Side-chain replacements in a minibinder against an Aeromonas Lar family protein

The target was a Lar family restriction alleviation protein from Aeromonas.

Target sequence: MQHEPINHCPFCAGVGVAFTKDDQTGGPFNAAYLAASEDGVCVTAFVFCHECGAKGPPVEDEVYLAEQVPELEVEAVRLWNGRNADRR

Starting binder sequence: SVSDVERRAAEVIRAAQRDEKNWYRYQRLARSVLREAVGSSEAIAEVLSLLLKGEYDEAIREMREVLRRAQ

All structures and outcomes here were computed, and none was checked by experiment.

Step 1 made the replacement A43D in helix 3 of the starting binder, which served as the first template. A43 had no steady contact with the target. The variant scored far below the template and was set aside. It could not be placed on the target with confidence. Lost contacts did not explain this, though aspartate is a much poorer helix former than alanine and may have unsettled helix 3.

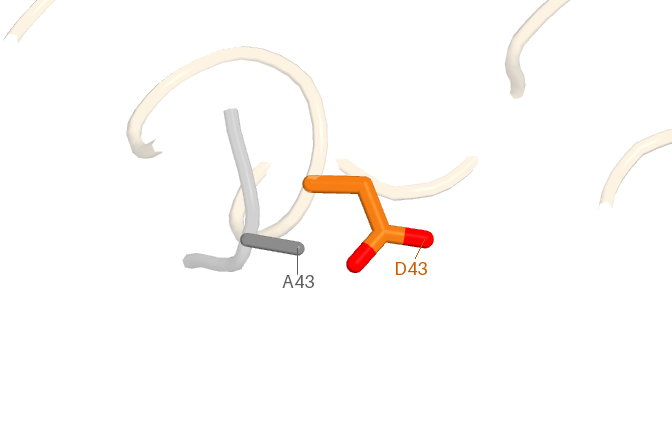
A43D, with the old side chain in gray and the new one in orange; target residues, blue in these close-ups, are too distant to appear here. Here and below, any dashes link polar atoms that lie close in one sampled model; the text follows the consensus of the predictions, so the two can differ.

Step 2 tried L48M in helix 3, where the leucine rested against the target's loop residue H50. Predicted affinity fell sharply. The methionine still touched H50, and new contacts appeared, including binder Y24 with target F48 and binder E42 with target H8. However, binder S41 lost its hydrogen bonds to H50 and its packing against target V15. The longer, more flexible side chain probably disturbed the fit around the histidine.

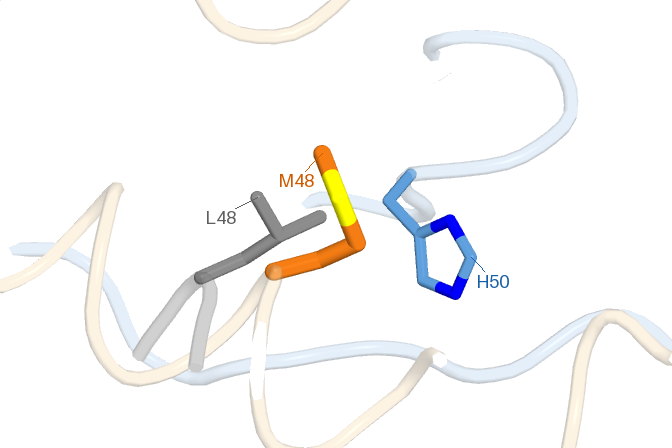
L48M beside target H50.

Step 3 introduced R31S in helix 2. The arginine had hydrogen-bonded to the backbone and side chain of target H50, lain against H50 and E51, and formed a salt bridge with E51. The result was a much poorer predicted binder, with no dependable bound arrangement. Serine is short and uncharged, and presumably could not reach this target loop to take over those interactions.

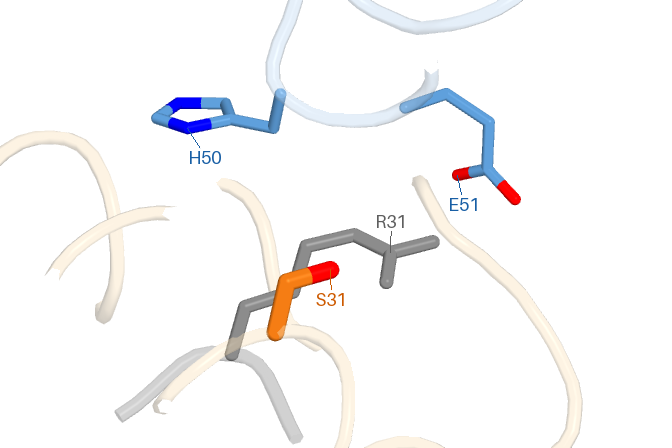
R31S with target H50 and E51.

In step 4 the replacement was S41I, in helix 3. The serine touched target V15 and hydrogen-bonded to target H50 and E51, while its backbone also bonded to H50. The variant was predicted to bind far more weakly, and its position on the target was uncertain. Isoleucine has no hydroxyl and branches close to the backbone, so it likely both removed hydrogen bonds and crowded a tight polar site.

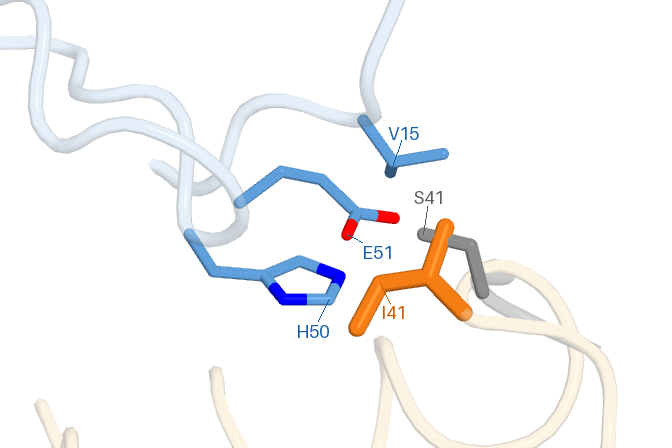
S41I laid onto the template's pose, with target V15, H50 and E51.

Step 5 moved to helix 1 with V2L, at a position that made no lasting contact with the target. Predicted affinity fell steeply, and no reliable complex emerged. The contacts offered no explanation for so large an effect from so mild a replacement.

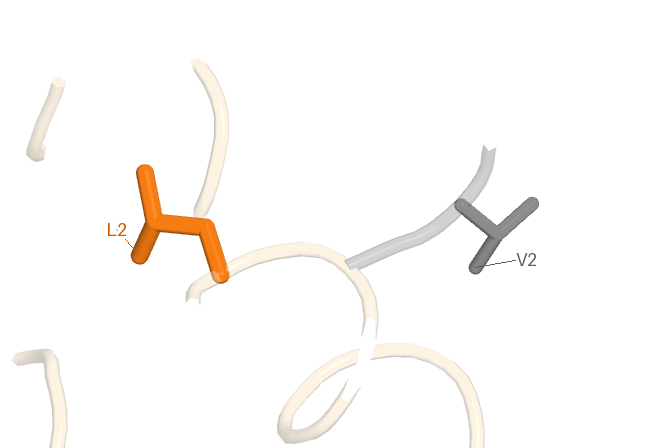
V2L laid onto the template's pose, with no target residue near enough to draw.

Step 6 tested A45S in helix 3, where the alanine only grazed target V15, V17 and H50. This design scored far below the template and had no well-defined placement. A hydroxyl may have been costly to bury beside the target's valines, and serine also supports a helix less well than alanine.

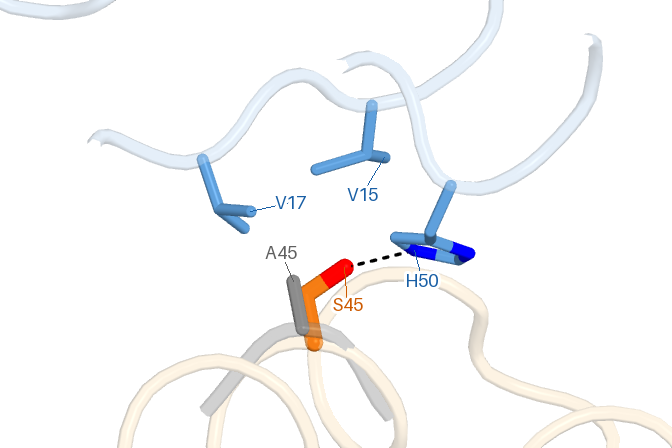
A45S among target V15, V17 and H50.

Step 7 put R28P into helix 2, replacing an arginine that hydrogen-bonded to the backbone of target H50. Binding was predicted to be much weaker, and the binder could not be positioned reliably. Proline lacks the amide hydrogen that a helix needs, so distortion of helix 2 probably mattered more than the loss of the arginine's bond.

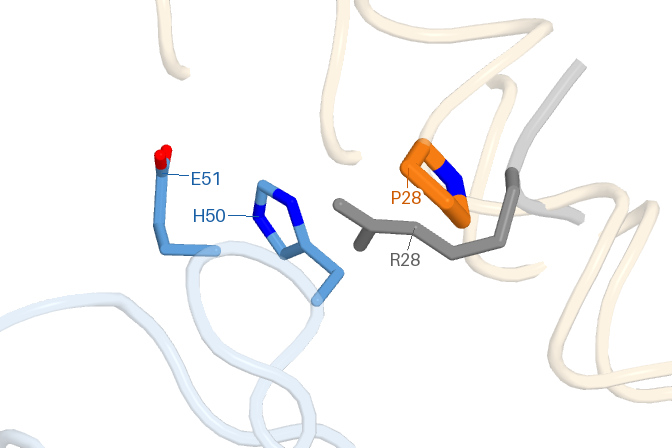
R28P near target H50 and E51.

Step 8 returned to the binder serine that touched target V15 and bonded to H50 and E51, this time with S41Q. The variant scored below the template. Glutamine hydrogen-bonded to the backbone of V15, lay against V15 and E51, and kept the bond from its own backbone to H50. The serine's side-chain bonds to H50 and E51 were gone, which suggested that a longer polar residue could be accommodated but could not reproduce the hydroxyl's geometry.

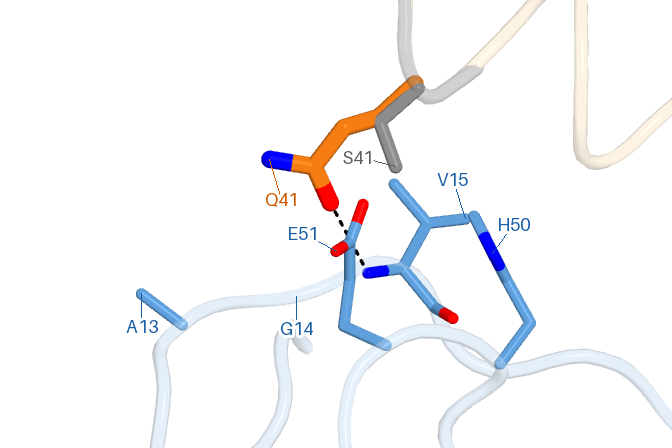
S41Q with target A13, G14, V15, H50 and E51.

Step 9 made the replacement L51I in helix 3, where the leucine just brushed target P28. Predicted affinity fell. Isoleucine brushed P28 too, and binder Y24 gained a contact with target F48. Meanwhile binder R31 lost a hydrogen bond to target H50, and binder S41 and L52 lost their packing against target V15 and F48, respectively. The leucine's shape may have helped to hold the binder's helices in register.

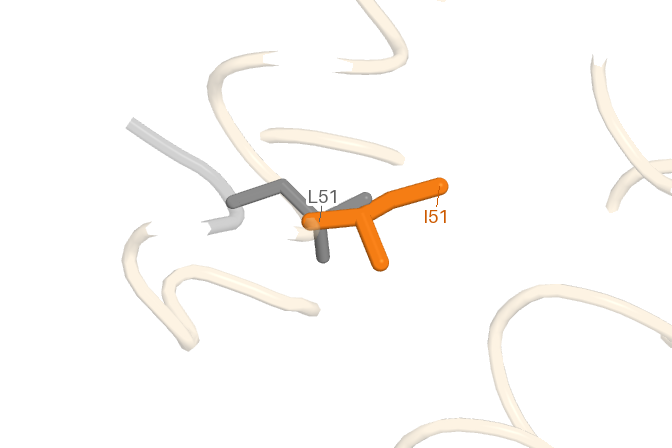
L51I, with no target residue near enough to draw.

Step 10 tried E55L in the binder loop between helices 3 and 4. The glutamate had no steady partner on the target. The variant was predicted to bind far more tightly and became the template, so later steps carried E55L. Leucine made no steady target contact either, leaving the gain unexplained by the interface. One possibility was that it stabilized the binder's own fold around the loop.

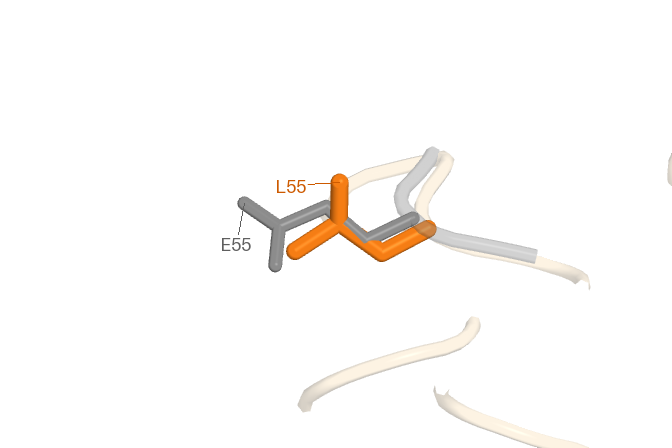
E55L, with no target residue near enough to draw.

Step 11 added S49Y in helix 3, at a serine that lightly touched target V17. It scored far below the new template. The tyrosine lay against target Q2, V17 and A18, and binder K53 formed a salt bridge with target E73, but binder L52 lost its contact with V17. The large ring may have wedged helix 3 into a less favorable position on the target's strand, despite the added contacts.

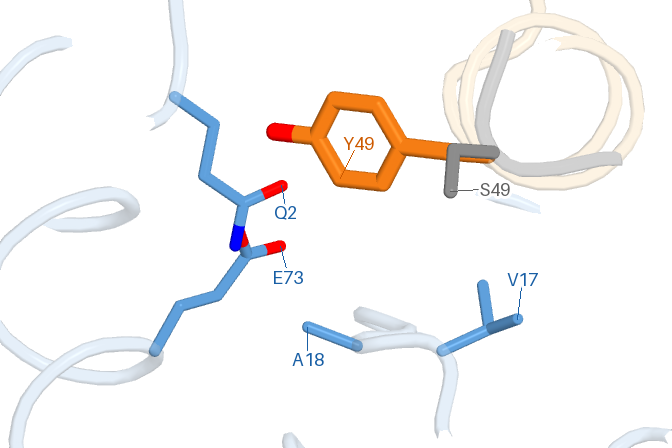
S49Y with target Q2, V17, A18 and E73.

Step 12 examined Y56W in helix 4, where the tyrosine made only glancing contact with target P28. The outcome was a much poorer predicted binder. Tryptophan settled against P28, while binder E20 lost its own contact with that proline. The larger ring seemed to displace an existing interaction, although that exchange alone hardly accounted for the size of the drop.

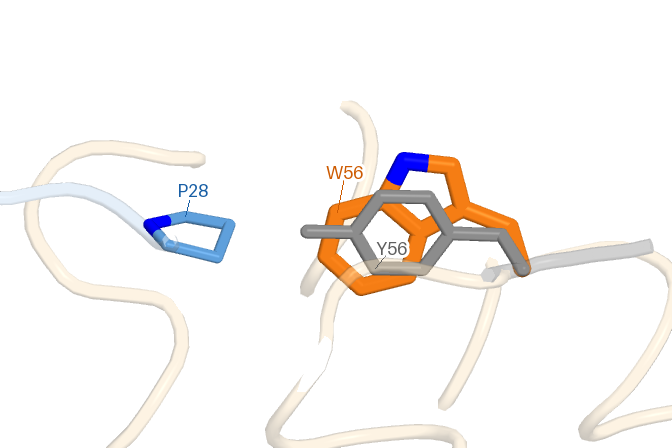
Y56W beside target P28.

In step 13, L52K replaced a helix 3 leucine that sat against V17, F19 and F48 on the target's strands. Predicted affinity fell a long way, and no trustworthy bound structure was obtained. Those target residues form a hydrophobic patch, where burying a charged amino group would be expected to carry a heavy penalty.

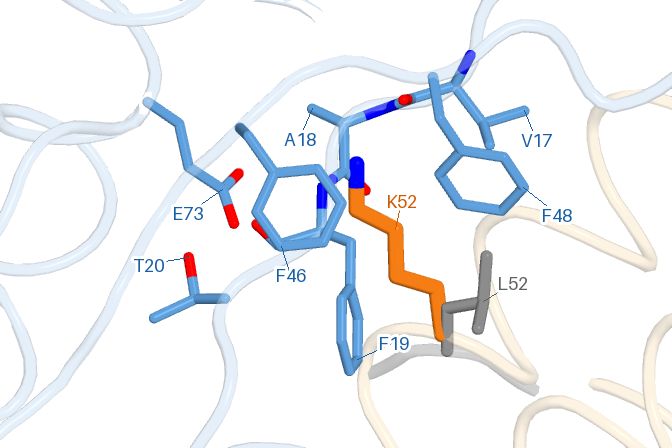
L52K laid onto the template's pose, with target residues including V17, F19, F46 and F48.

Step 14 placed a lysine one position earlier with L51K, at the leucine that skimmed target P28. The design scored far below the template, and its placement was unresolved. Together with L51I, this suggested that binder position 51 needed both the hydrophobicity and the shape of leucine, probably for packing within the binder.

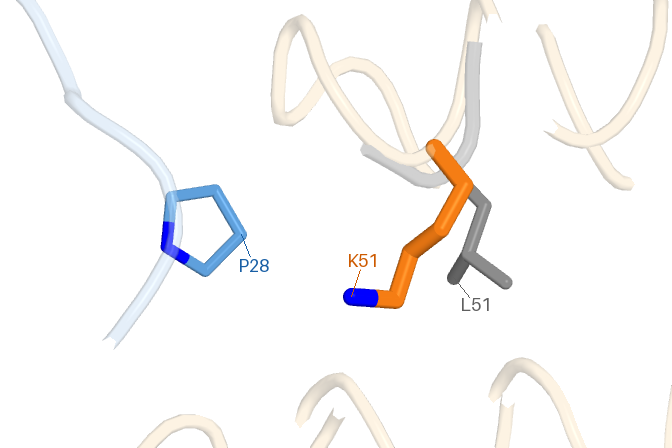
L51K laid onto the template's pose, near target P28.

Step 15 made the replacement W23V in helix 2. In the template, the tryptophan lay against target F19, P28, F46 and F48 and hydrogen-bonded to the backbone of target G26. Predicted affinity rose, and the design carrying both W23V and E55L became the template. Valine touched target F19, G27 and P28, while the neighboring binder residue Y24 now met F19, F46 and F48. Binder R28 lost its hydrogen bonds to the backbone of target H50 and E51, and binder L52 lost contact with target V17. The smaller residue apparently made room for Y24 to cover the phenylalanines, which may have outweighed those losses.

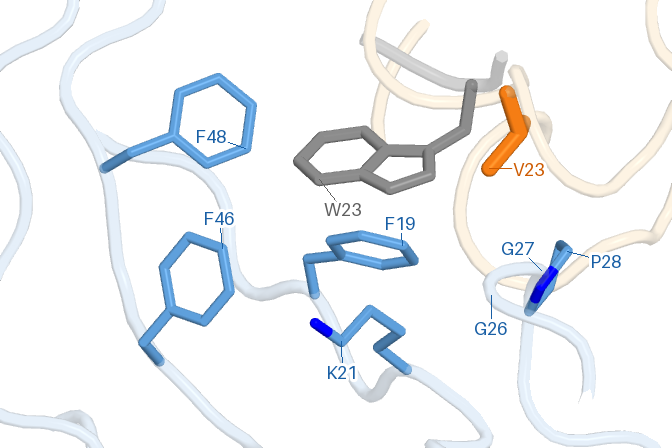
W23V with target residues including F19, G26, G27, P28, F46 and F48.

Step 16 tested S41M, at the serine that still touched target V15 and hydrogen-bonded to H50 and E51. The variant was predicted to bind much more weakly than the template. Methionine lay against H50 and E51 without hydrogen-bonding to either. Binder Q27 and R31 gained bonds to that target loop, but binder V23 lost its contacts with target F19, G27 and P28. As with isoleucine and glutamine, the side chain was probably too large for the site, and here it seemed to shift the binder as well.

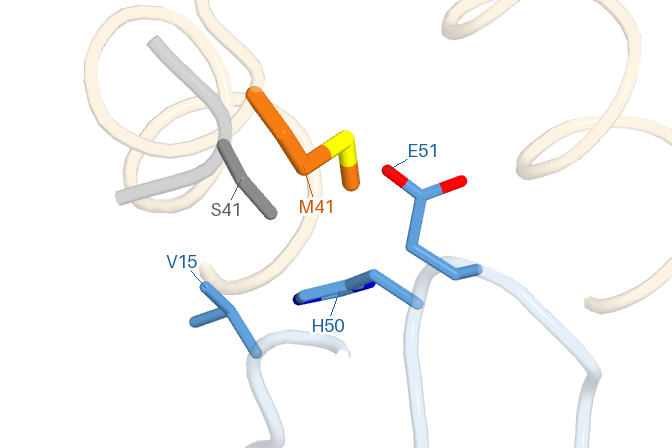
S41M with target V15, H50 and E51.

Step 17 introduced Q27L in helix 2, where the glutamine rested on target F48. It scored far below the template. Leucine also rested on F48, and binder L52 regained target V17, but binder Y24 lost its contacts with target F19 and F46. Although leucine suits a phenylalanine neighbor chemically, its branched shape may have pushed Y24 out of place.

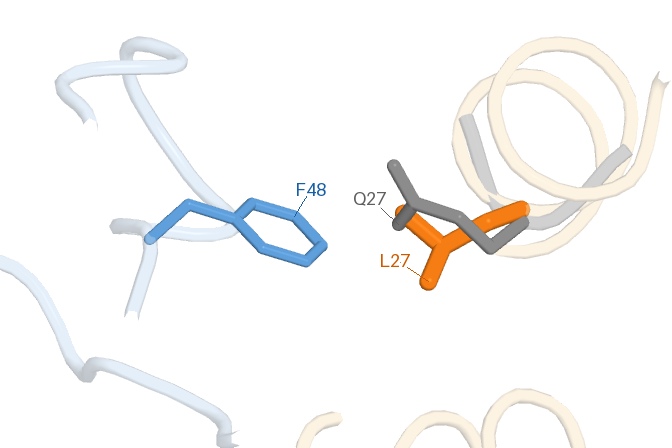
Q27L beside target F48.

Step 18 tried L48T, at the helix 3 leucine that leaned on target H50. Predicted affinity fell sharply, with no convincing bound arrangement. Threonine is shorter, more polar and less suited to a helix. Since the longer methionine had also fared badly, leucine's particular size and shape likely mattered against the histidine.

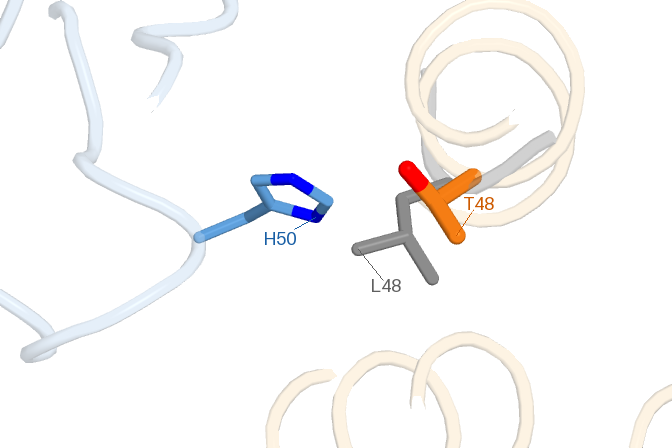
L48T beside target H50.

Step 19 made the replacement K53Y in helix 3, where the lysine had only faint contact with target P28 and F29. This gave a much poorer predicted binder, and the template was retained. The tyrosine lay against target E73 and hydrogen-bonded to it, so the contacts did not explain the decline. Removing a positive charge near that glutamate may have contributed.

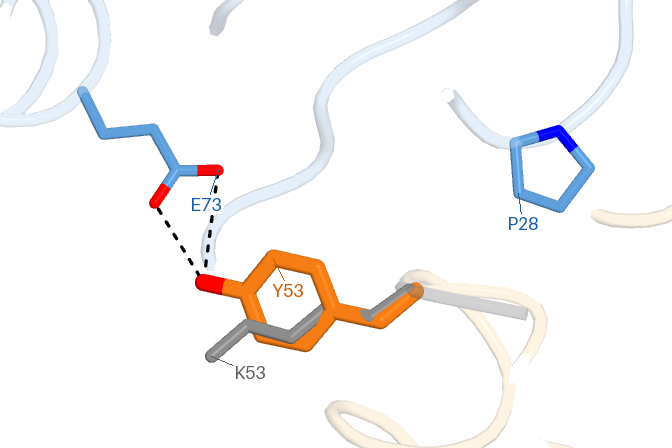
K53Y with target P28 and E73.

The best design overall was the template from step 15, which carried W23V and E55L. It had a confidently modelled interface and was predicted to bind far more tightly than the starting binder.

Final binder sequence: SVSDVERRAAEVIRAAQRDEKNVYRYQRLARSVLREAVGSSEAIAEVLSLLLKGLYDEAIREMREVLRRAQ

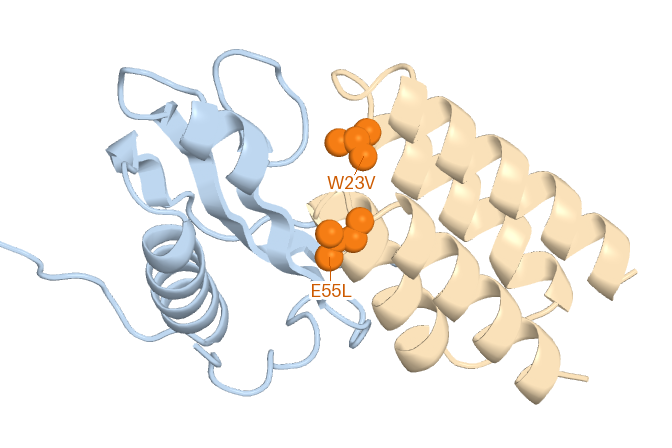
The whole final complex, with the target in pale blue, the binder in pale orange and the replaced side chains V23 and L55 as orange spheres.

The predictions favored a binder that engaged both a polar loop and a hydrophobic patch on this target. At the target's H50 and E51, they favored a small hydrogen-bonding serine at binder position 41 and a long arginine at position 31. Binder I44 and L48 supplied aliphatic packing against H50, and binder E42 and the small A45 lay against target V15. At the target's F19, F46 and F48, the favored arrangement was an aromatic residue at binder position 24, a leucine at 52 and a glutamine at 27. A compact hydrophobic residue at binder position 23 appeared to leave room for Y24 while joining binder E20 against target P28. Away from the main contacts, leucine was preferred at binder positions 51 and 55.

The predictions disfavored larger side chains at binder position 41, a short one at 31, departures from leucine at 48, a polar group at 45, lysine at 51 or 52, and helix-weakening residues in helices 2 and 3. They also disfavored bulkier aromatic residues at binder positions 49, 53 and 56, each of which added target contacts while lowering predicted affinity.